Student: What is the target, and where does the binder sit?

Tutor: It is a winged helix-turn-helix domain-containing protein from unclassified Thermoplasmata. The site is a mostly helical surface that mixes hydrophobic and charged side chains.

Student: The target sequence is: MRDVTVKFGNSAGKIWQVLNEKGCLKKDDIIQITNLNETDLHTGIGWLARENKISRQQDWYKLENTNLDSEIGTHAGRIWKILDIWGEADIETIKRLSDLDENQVHLAIGWLAKEDKIKLDEKNKFNLK

The starting minibinder, 63 residues long, is: MTEKEKEYLFSEVRKLKTQEEFKELARKLYEESYKLFHIYLKAADKIEGEIDFDELLEIIDNQ

In silico complex, binder last:
């Protein structure tokens, strides 16, 4: 069973650092500077949102008290319930059961990872800690 | 949802007494009807912590 908390925290740290240096960036600019893939970008943003350290205005991200907590937190609660009910689930199963798109799922996973509530097994299935 | 679907879902939720039964019903609904499963799960989303079954019924009734 892999603990992805370190990985997602590292992604969050890279995003924090480029926003700290540049101020305000669009998603594509963050990707280009950090070389994060979409998955790691969204888990990192969800992590920072749970830390109350990132906001989005239109398409621009900046370091500020979060305005993403209502939506991401609600989705995180839904995914937590799914994992509690089914015991484990991979990304595709989580998408089906939650009725969320892949970006929404990864934002919520980053949020749960910051709360230290989630781990990933060697078959790429998420489990509750 | 149809009148028959609503009556079915209400009868199943009214039987719930434990959180484990809540989970069992979620798994059952997932196999029976995508529509009813998501109505049920989205209603549960609005309840923090342990699921209060009277509150769950009220939320489902308003959908």
């Amino acid at each position: 069973m892999r603990d992805v908390t370190v990985k997602f925290g590292n992604s969050a740290g890279k995003i924090w650092q480029v926003l700290n240096e540049k101020g305000c960036l669009k998603k594509d600019d963050i990707i280009q500077i950090t070389n994060l893939n979409e998955t790691d970008l969204h888990t990192g943003i969800g992590w920072l949102a749970r830390e109350n350290k990132i906001s989005r205005q239109q398409d621009w991200y900046k370091l500020e008290n979060t305005n993403l907590d209502s939506e991401i937190g609600t989705h995180a609660g839904r995914i937590w319930k799914i994992l509690d009910i089914w015991g484990e689930a991979d990304i595709e199963t989580i998408k089906r059961l939650s009725d969320l798109d892949e970006n929404q799922v990864h934002l919520a996973i980053g949020w749960l990872a910051k709360e230290d509530k989630i781990k990933l097994d060697e078959k790429n299935k998420f489990n509750l800690k | 949802m149809t009148e028959k679907e609503k009556e079915y879902l209400f009868s199943e939720v009214r039987k719930l007494k434990t959180q484990e039964e809540f989970k069992e019903l979620a798994r059952k609904l997932y196999e029976e009807s995508y529509k009813l499963f998501h109505i049920y799960l989205k209603a549960a989303d609005k309840i923090e912590g342990e699921i209060d079954f009277d509150e769950l019924l009220e939320i489902i009734d308003n959908q």

How are replacements judged?

Tutor: Each round is compared with the parent sequence, the best design so far. All structures and outcomes are computed predictions about the interface, not measurements.

Student: Round 1 makes K23E and D45R. Binder K23 touches target I85 and forms a salt bridge with D84, while binder D45 pairs with target R78. Do the replacements compromise predicted binding?

Tutor: Yes, severely, and no reliable pose emerges. Each reversal probably sets like charges against each other, though their effects can't be separated.

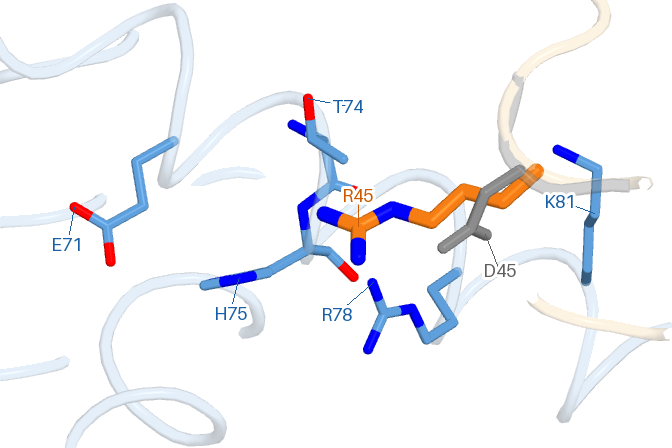
D45R overlaid on the parent pose near target T74, R78 and K81, with the old side chain gray, the new one orange and target residues blue. Throughout, dashed lines are the polar contacts of just the one model drawn; the text counts only contacts that most of the models share.

Student: Round 2 tries K23L and H38N. Binder H38 hydrogen-bonds to the target's R96 backbone and touches L97 and D99. Is modelled binding tightened or loosened?

Tutor: Greatly loosened, by the look of it, with no convincing placement. Leucine cannot keep K23's salt bridge, and asparagine may lack histidine's reach.

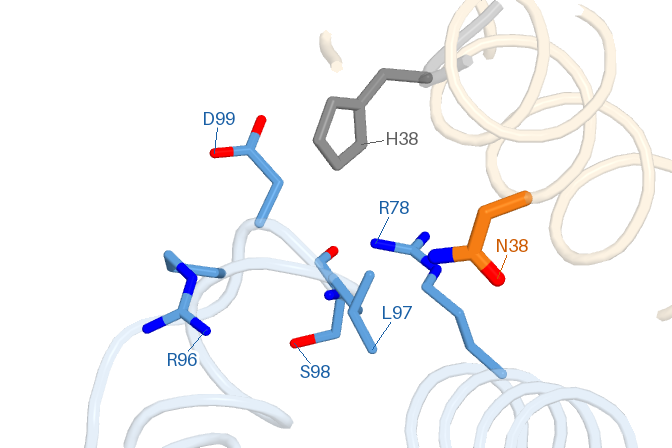
H38N overlaid on the parent pose near target R96, L97 and D99.

Student: Round 3 pairs H38F with I47R, in a binder loop that grazes target K81. Is that a predicted gain in affinity?

Tutor: No, predicted affinity falls sharply, and the pose is uncertain. Phenylalanine's inability to make histidine's hydrogen bond may contribute, as may placing arginine near a lysine.

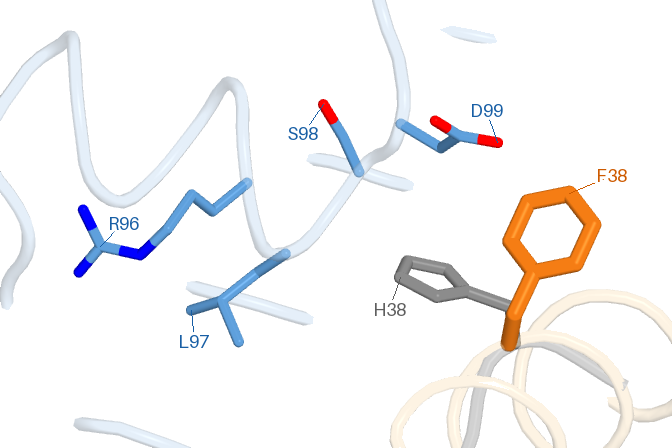
H38F overlaid on the parent pose near target R96 to D99.

Student: Binder Y30 rests against target W86 and L97 and hydrogen-bonds to R96. True or false: Y30M, in round 4, would cost some predicted binding.

Tutor: False; it gains a great deal and is carried forward. Methionine gives up the hydrogen bond but keeps W86 and L97, perhaps fitting them more flexibly. Binder D45 also reaches target T74.

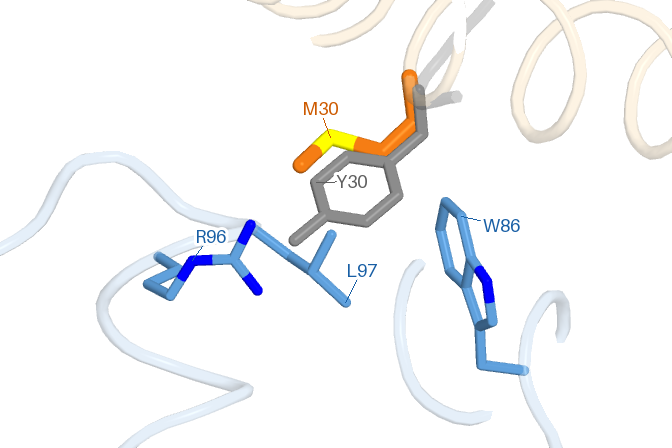
Y30M beside target W86, R96 and L97.

Student: Binder F37 also lies against target W86 and L97. Does F37Y, in round 5, compromise binding relative to the parent sequence?

Tutor: Yes, it is predicted to. Y37 keeps L97 but loses W86, and binder D45 leaves target T74. Accommodating the hydroxyl may shift the ring.

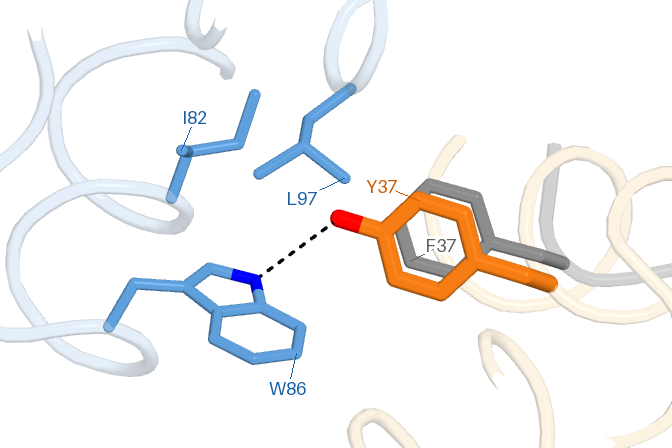
F37Y beside target I82, W86 and L97.

Student: Round 6 combines K23E, opposite target D84, with F37L, opposite W86 and L97. Is modelled binding tightened or loosened?

Tutor: Much loosened, it seems, with no dependable pose. Repulsion from D84 and loss of the aromatic ring are both plausible causes.

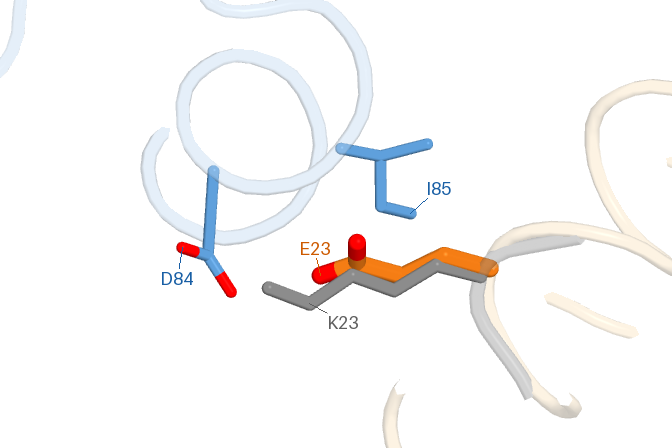
K23E overlaid on the parent pose near target D84 and I85.

Student: Round 7 brings F37R to that hydrophobic patch and I47W near target K81. Does predicted affinity rise?

Tutor: No, it drops steeply, and the binder isn't placed reliably. A charge probably suits the patch poorly, though the bulky tryptophan may also matter.

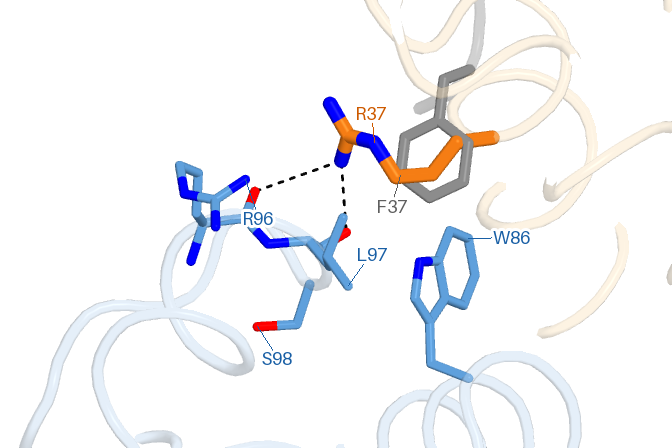
F37R beside target W86, R96 and L97.

Student: True or false: F37K alone, facing W86 and L97 in round 8, would cost predicted binding.

Tutor: True, much is lost, and no trustworthy pose remains. This isolates position 37, suggesting that a charged chain cannot stand in for the ring.

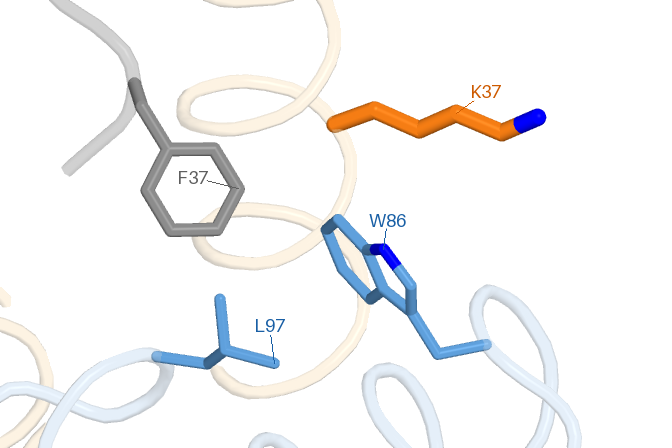
F37K overlaid on the parent pose near target W86 and L97.

Student: Round 9 combines F37Y with I47T, where isoleucine only brushes target K81. Does that compromise predicted binding?

Tutor: No, it's an improvement, and both join the parent sequence. Y37 touches W86 and L97 and hydrogen-bonds to the L97 backbone. Binder T47 makes a backbone hydrogen bond with K81, and binder I51 settles against that lysine. Only I47T distinguishes this from round 5, so the loop change may help the tyrosine seat properly.

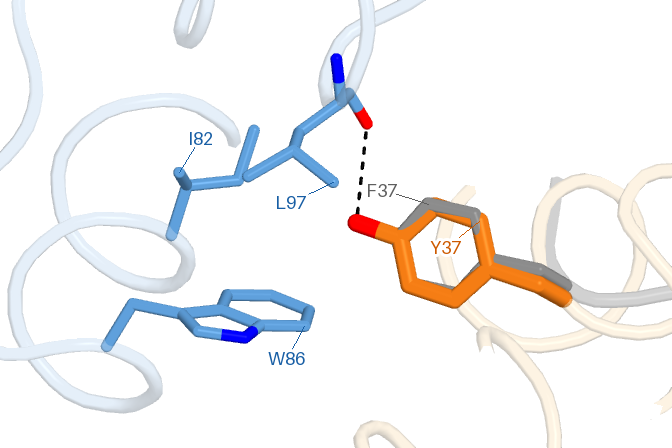
F37Y beside target I82, W86 and L97.

Student: Binder K42 touches target R78 and forms a salt bridge with D99. With K42L, in round 10, is modelled binding tightened or loosened?

Tutor: Considerably loosened, apparently. Leucine hardly reaches R78, and the binder's D45 and I51 lose some packing. The D99 salt bridge likely outweighs any repulsion between lysine and R78.

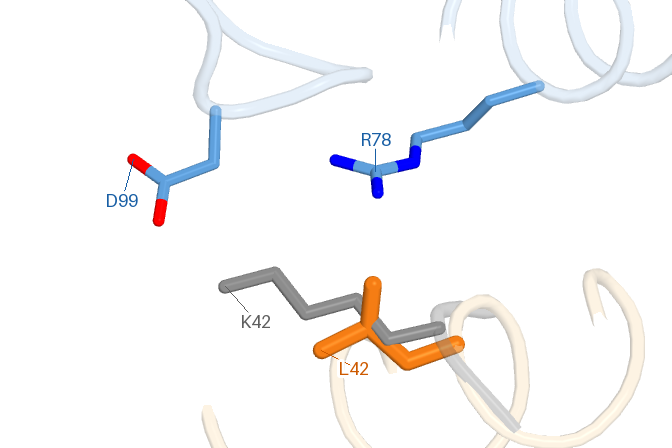
K42L beside target R78 and D99.

Student: Round 11 makes A44D and D45N. Binder A44 touches target K81, while D45 meets T74 and pairs with R78. Is this a gain in affinity?

Tutor: No, predicted affinity is far lower, with no credible pose. Asparagine forfeits the salt bridge, and aspartate may crowd alanine's space despite the nearby positive charge.

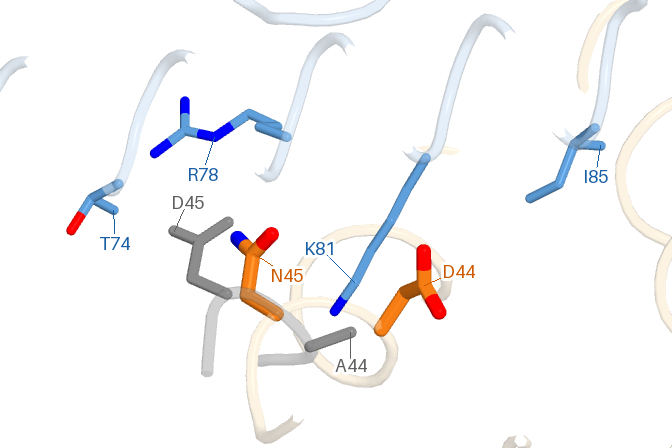
D45N and A44D beside target T74, R78 and K81.

Student: Round 12 tries H38Y and I51V. Binder H38 bonds to the target's R96 backbone and touches L97 through D99; I51 contacts K81. True or false: these would cost predicted binding.

Tutor: False; it is about the same, and the parent sequence stays. Y38 keeps the hydrogen bond and the D99 contact, V51 only skims K81, and binder Y34 gains a hydrogen bond to R96. Gains and losses may cancel.

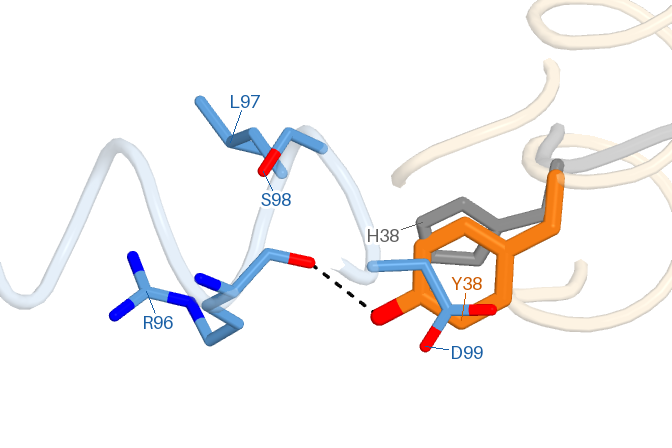
H38Y beside target R96 to D99.

Student: Round 13 makes F22W and M30Y. Binder F22 scarcely meets target I85, while M30 contacts W86, R96 and L97. Does the pair compromise predicted binding?

Tutor: No, it improves, and both are kept. W22 lies against target K81 and I85, and Y30 recovers its hydrogen bond to R96. The larger ring at 22 may fill spare room, but neither replacement is tested alone here.

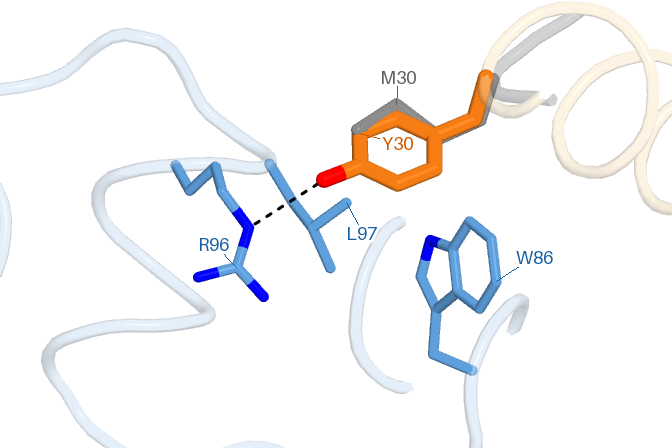
M30Y beside target W86, R96 and L97.

Student: Binder Y34 and H38 both hydrogen-bond to the target's R96 backbone. With Y34Q and H38D, in round 14, is modelled binding tightened or loosened?

Tutor: Greatly loosened, by the look of it. Neither new residue holds a lasting contact with the target. Both rings are gone, and target D99 may repel the aspartate.

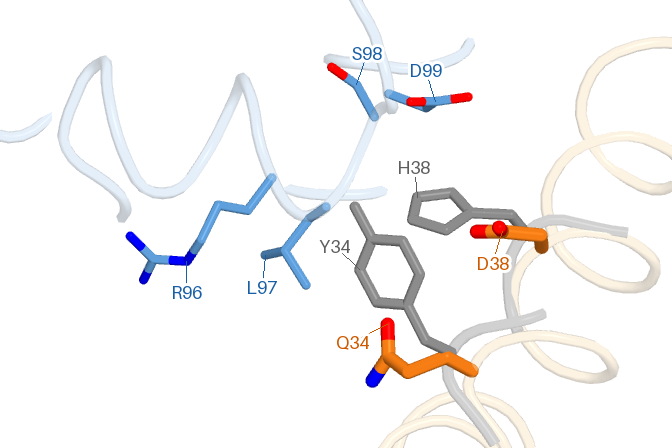
H38D and Y34Q beside target R96 to D99.

Student: Round 15 pairs K23E, at the D84 salt bridge, with Y30F, at the R96 hydrogen bond. Is that a gain in affinity?

Tutor: No, predicted affinity falls a long way, and the pose is unresolved. Every variant with K23E fares badly, which suggests repulsion, but it never appears alone, and the missing hydroxyl could contribute.

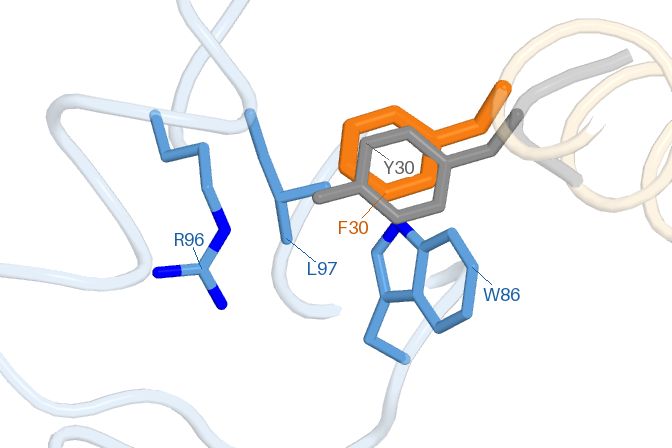
Y30F overlaid on the parent pose near target W86, R96 and L97.

Student: True or false: D45H, replacing the partner of target T74 and R78 in round 16, would cost predicted binding.

Tutor: True, and heavily. Histidine merely grazes target K81, the R78 salt bridge disappears, and binder T47 loses its hydrogen bond. A negative charge here seems important.

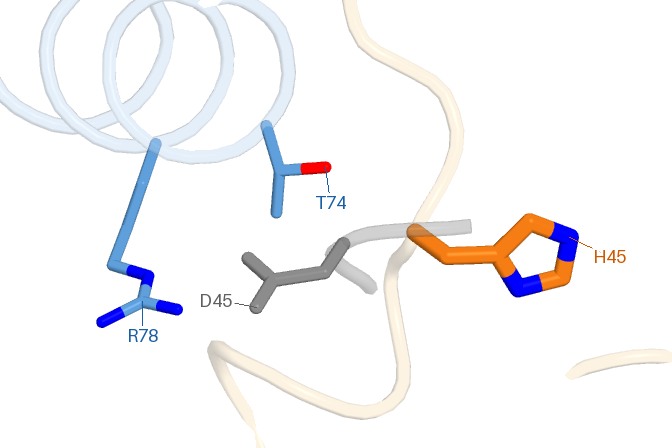
D45H beside target T74 and R78.

Student: Binder A44 touches target K81 and makes a backbone hydrogen bond with it. Is A44F, in round 17, a gain-of-affinity replacement?

Tutor: No, it reduces predicted affinity. Phenylalanine still touches K81, but that hydrogen bond goes, as do the binder's T47 and I51 contacts with K81. Its bulk probably displaces the lysine from the loop.

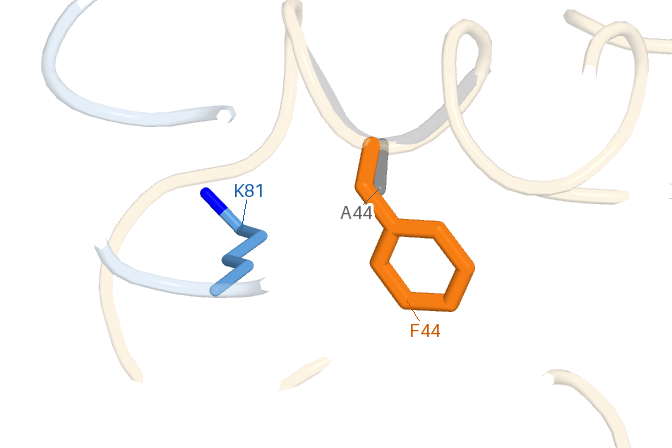
A44F beside target K81.

Student: Which design is best overall?

Tutor: The one from round 13, which carries F22W, F37Y and I47T, with Y30 restored. It has a confidently modelled interface and is predicted to bind far better than the start.

Its sequence is: MTEKEKEYLFSEVRKLKTQEEWKELARKLYEESYKLYHIYLKAADKTEGEIDFDELLEIIDNQ

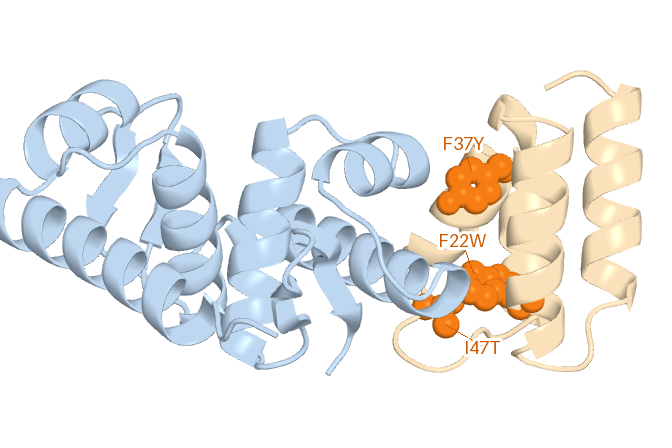
The final complex, with the target pale blue, the binder pale orange and side chains that differ from the start as orange spheres.

Student: What does this target want from a binder?

Tutor: The predictions favor hydrophobic cover for target I82, I85, W86 and L97, supplied by binder W22, A26, Y30, Y37 and L41, with help from R27. Position 30 can take methionine or tyrosine. Position 37 does best with a ring, with tyrosine favored only alongside T47.

Around that patch, they favor complementary charges: binder K23 against target D84, K42 against D99, and D45 against R78, the latter two supported by single replacements. They also favor hydrogen-bonding rings at binder 34 and 38 for the target's R96 backbone, and a small residue at 44 that lets T47 and I51 meet target K81. They argue against removing or reversing those charges, putting a positive charge at 37, or adding bulk at 44.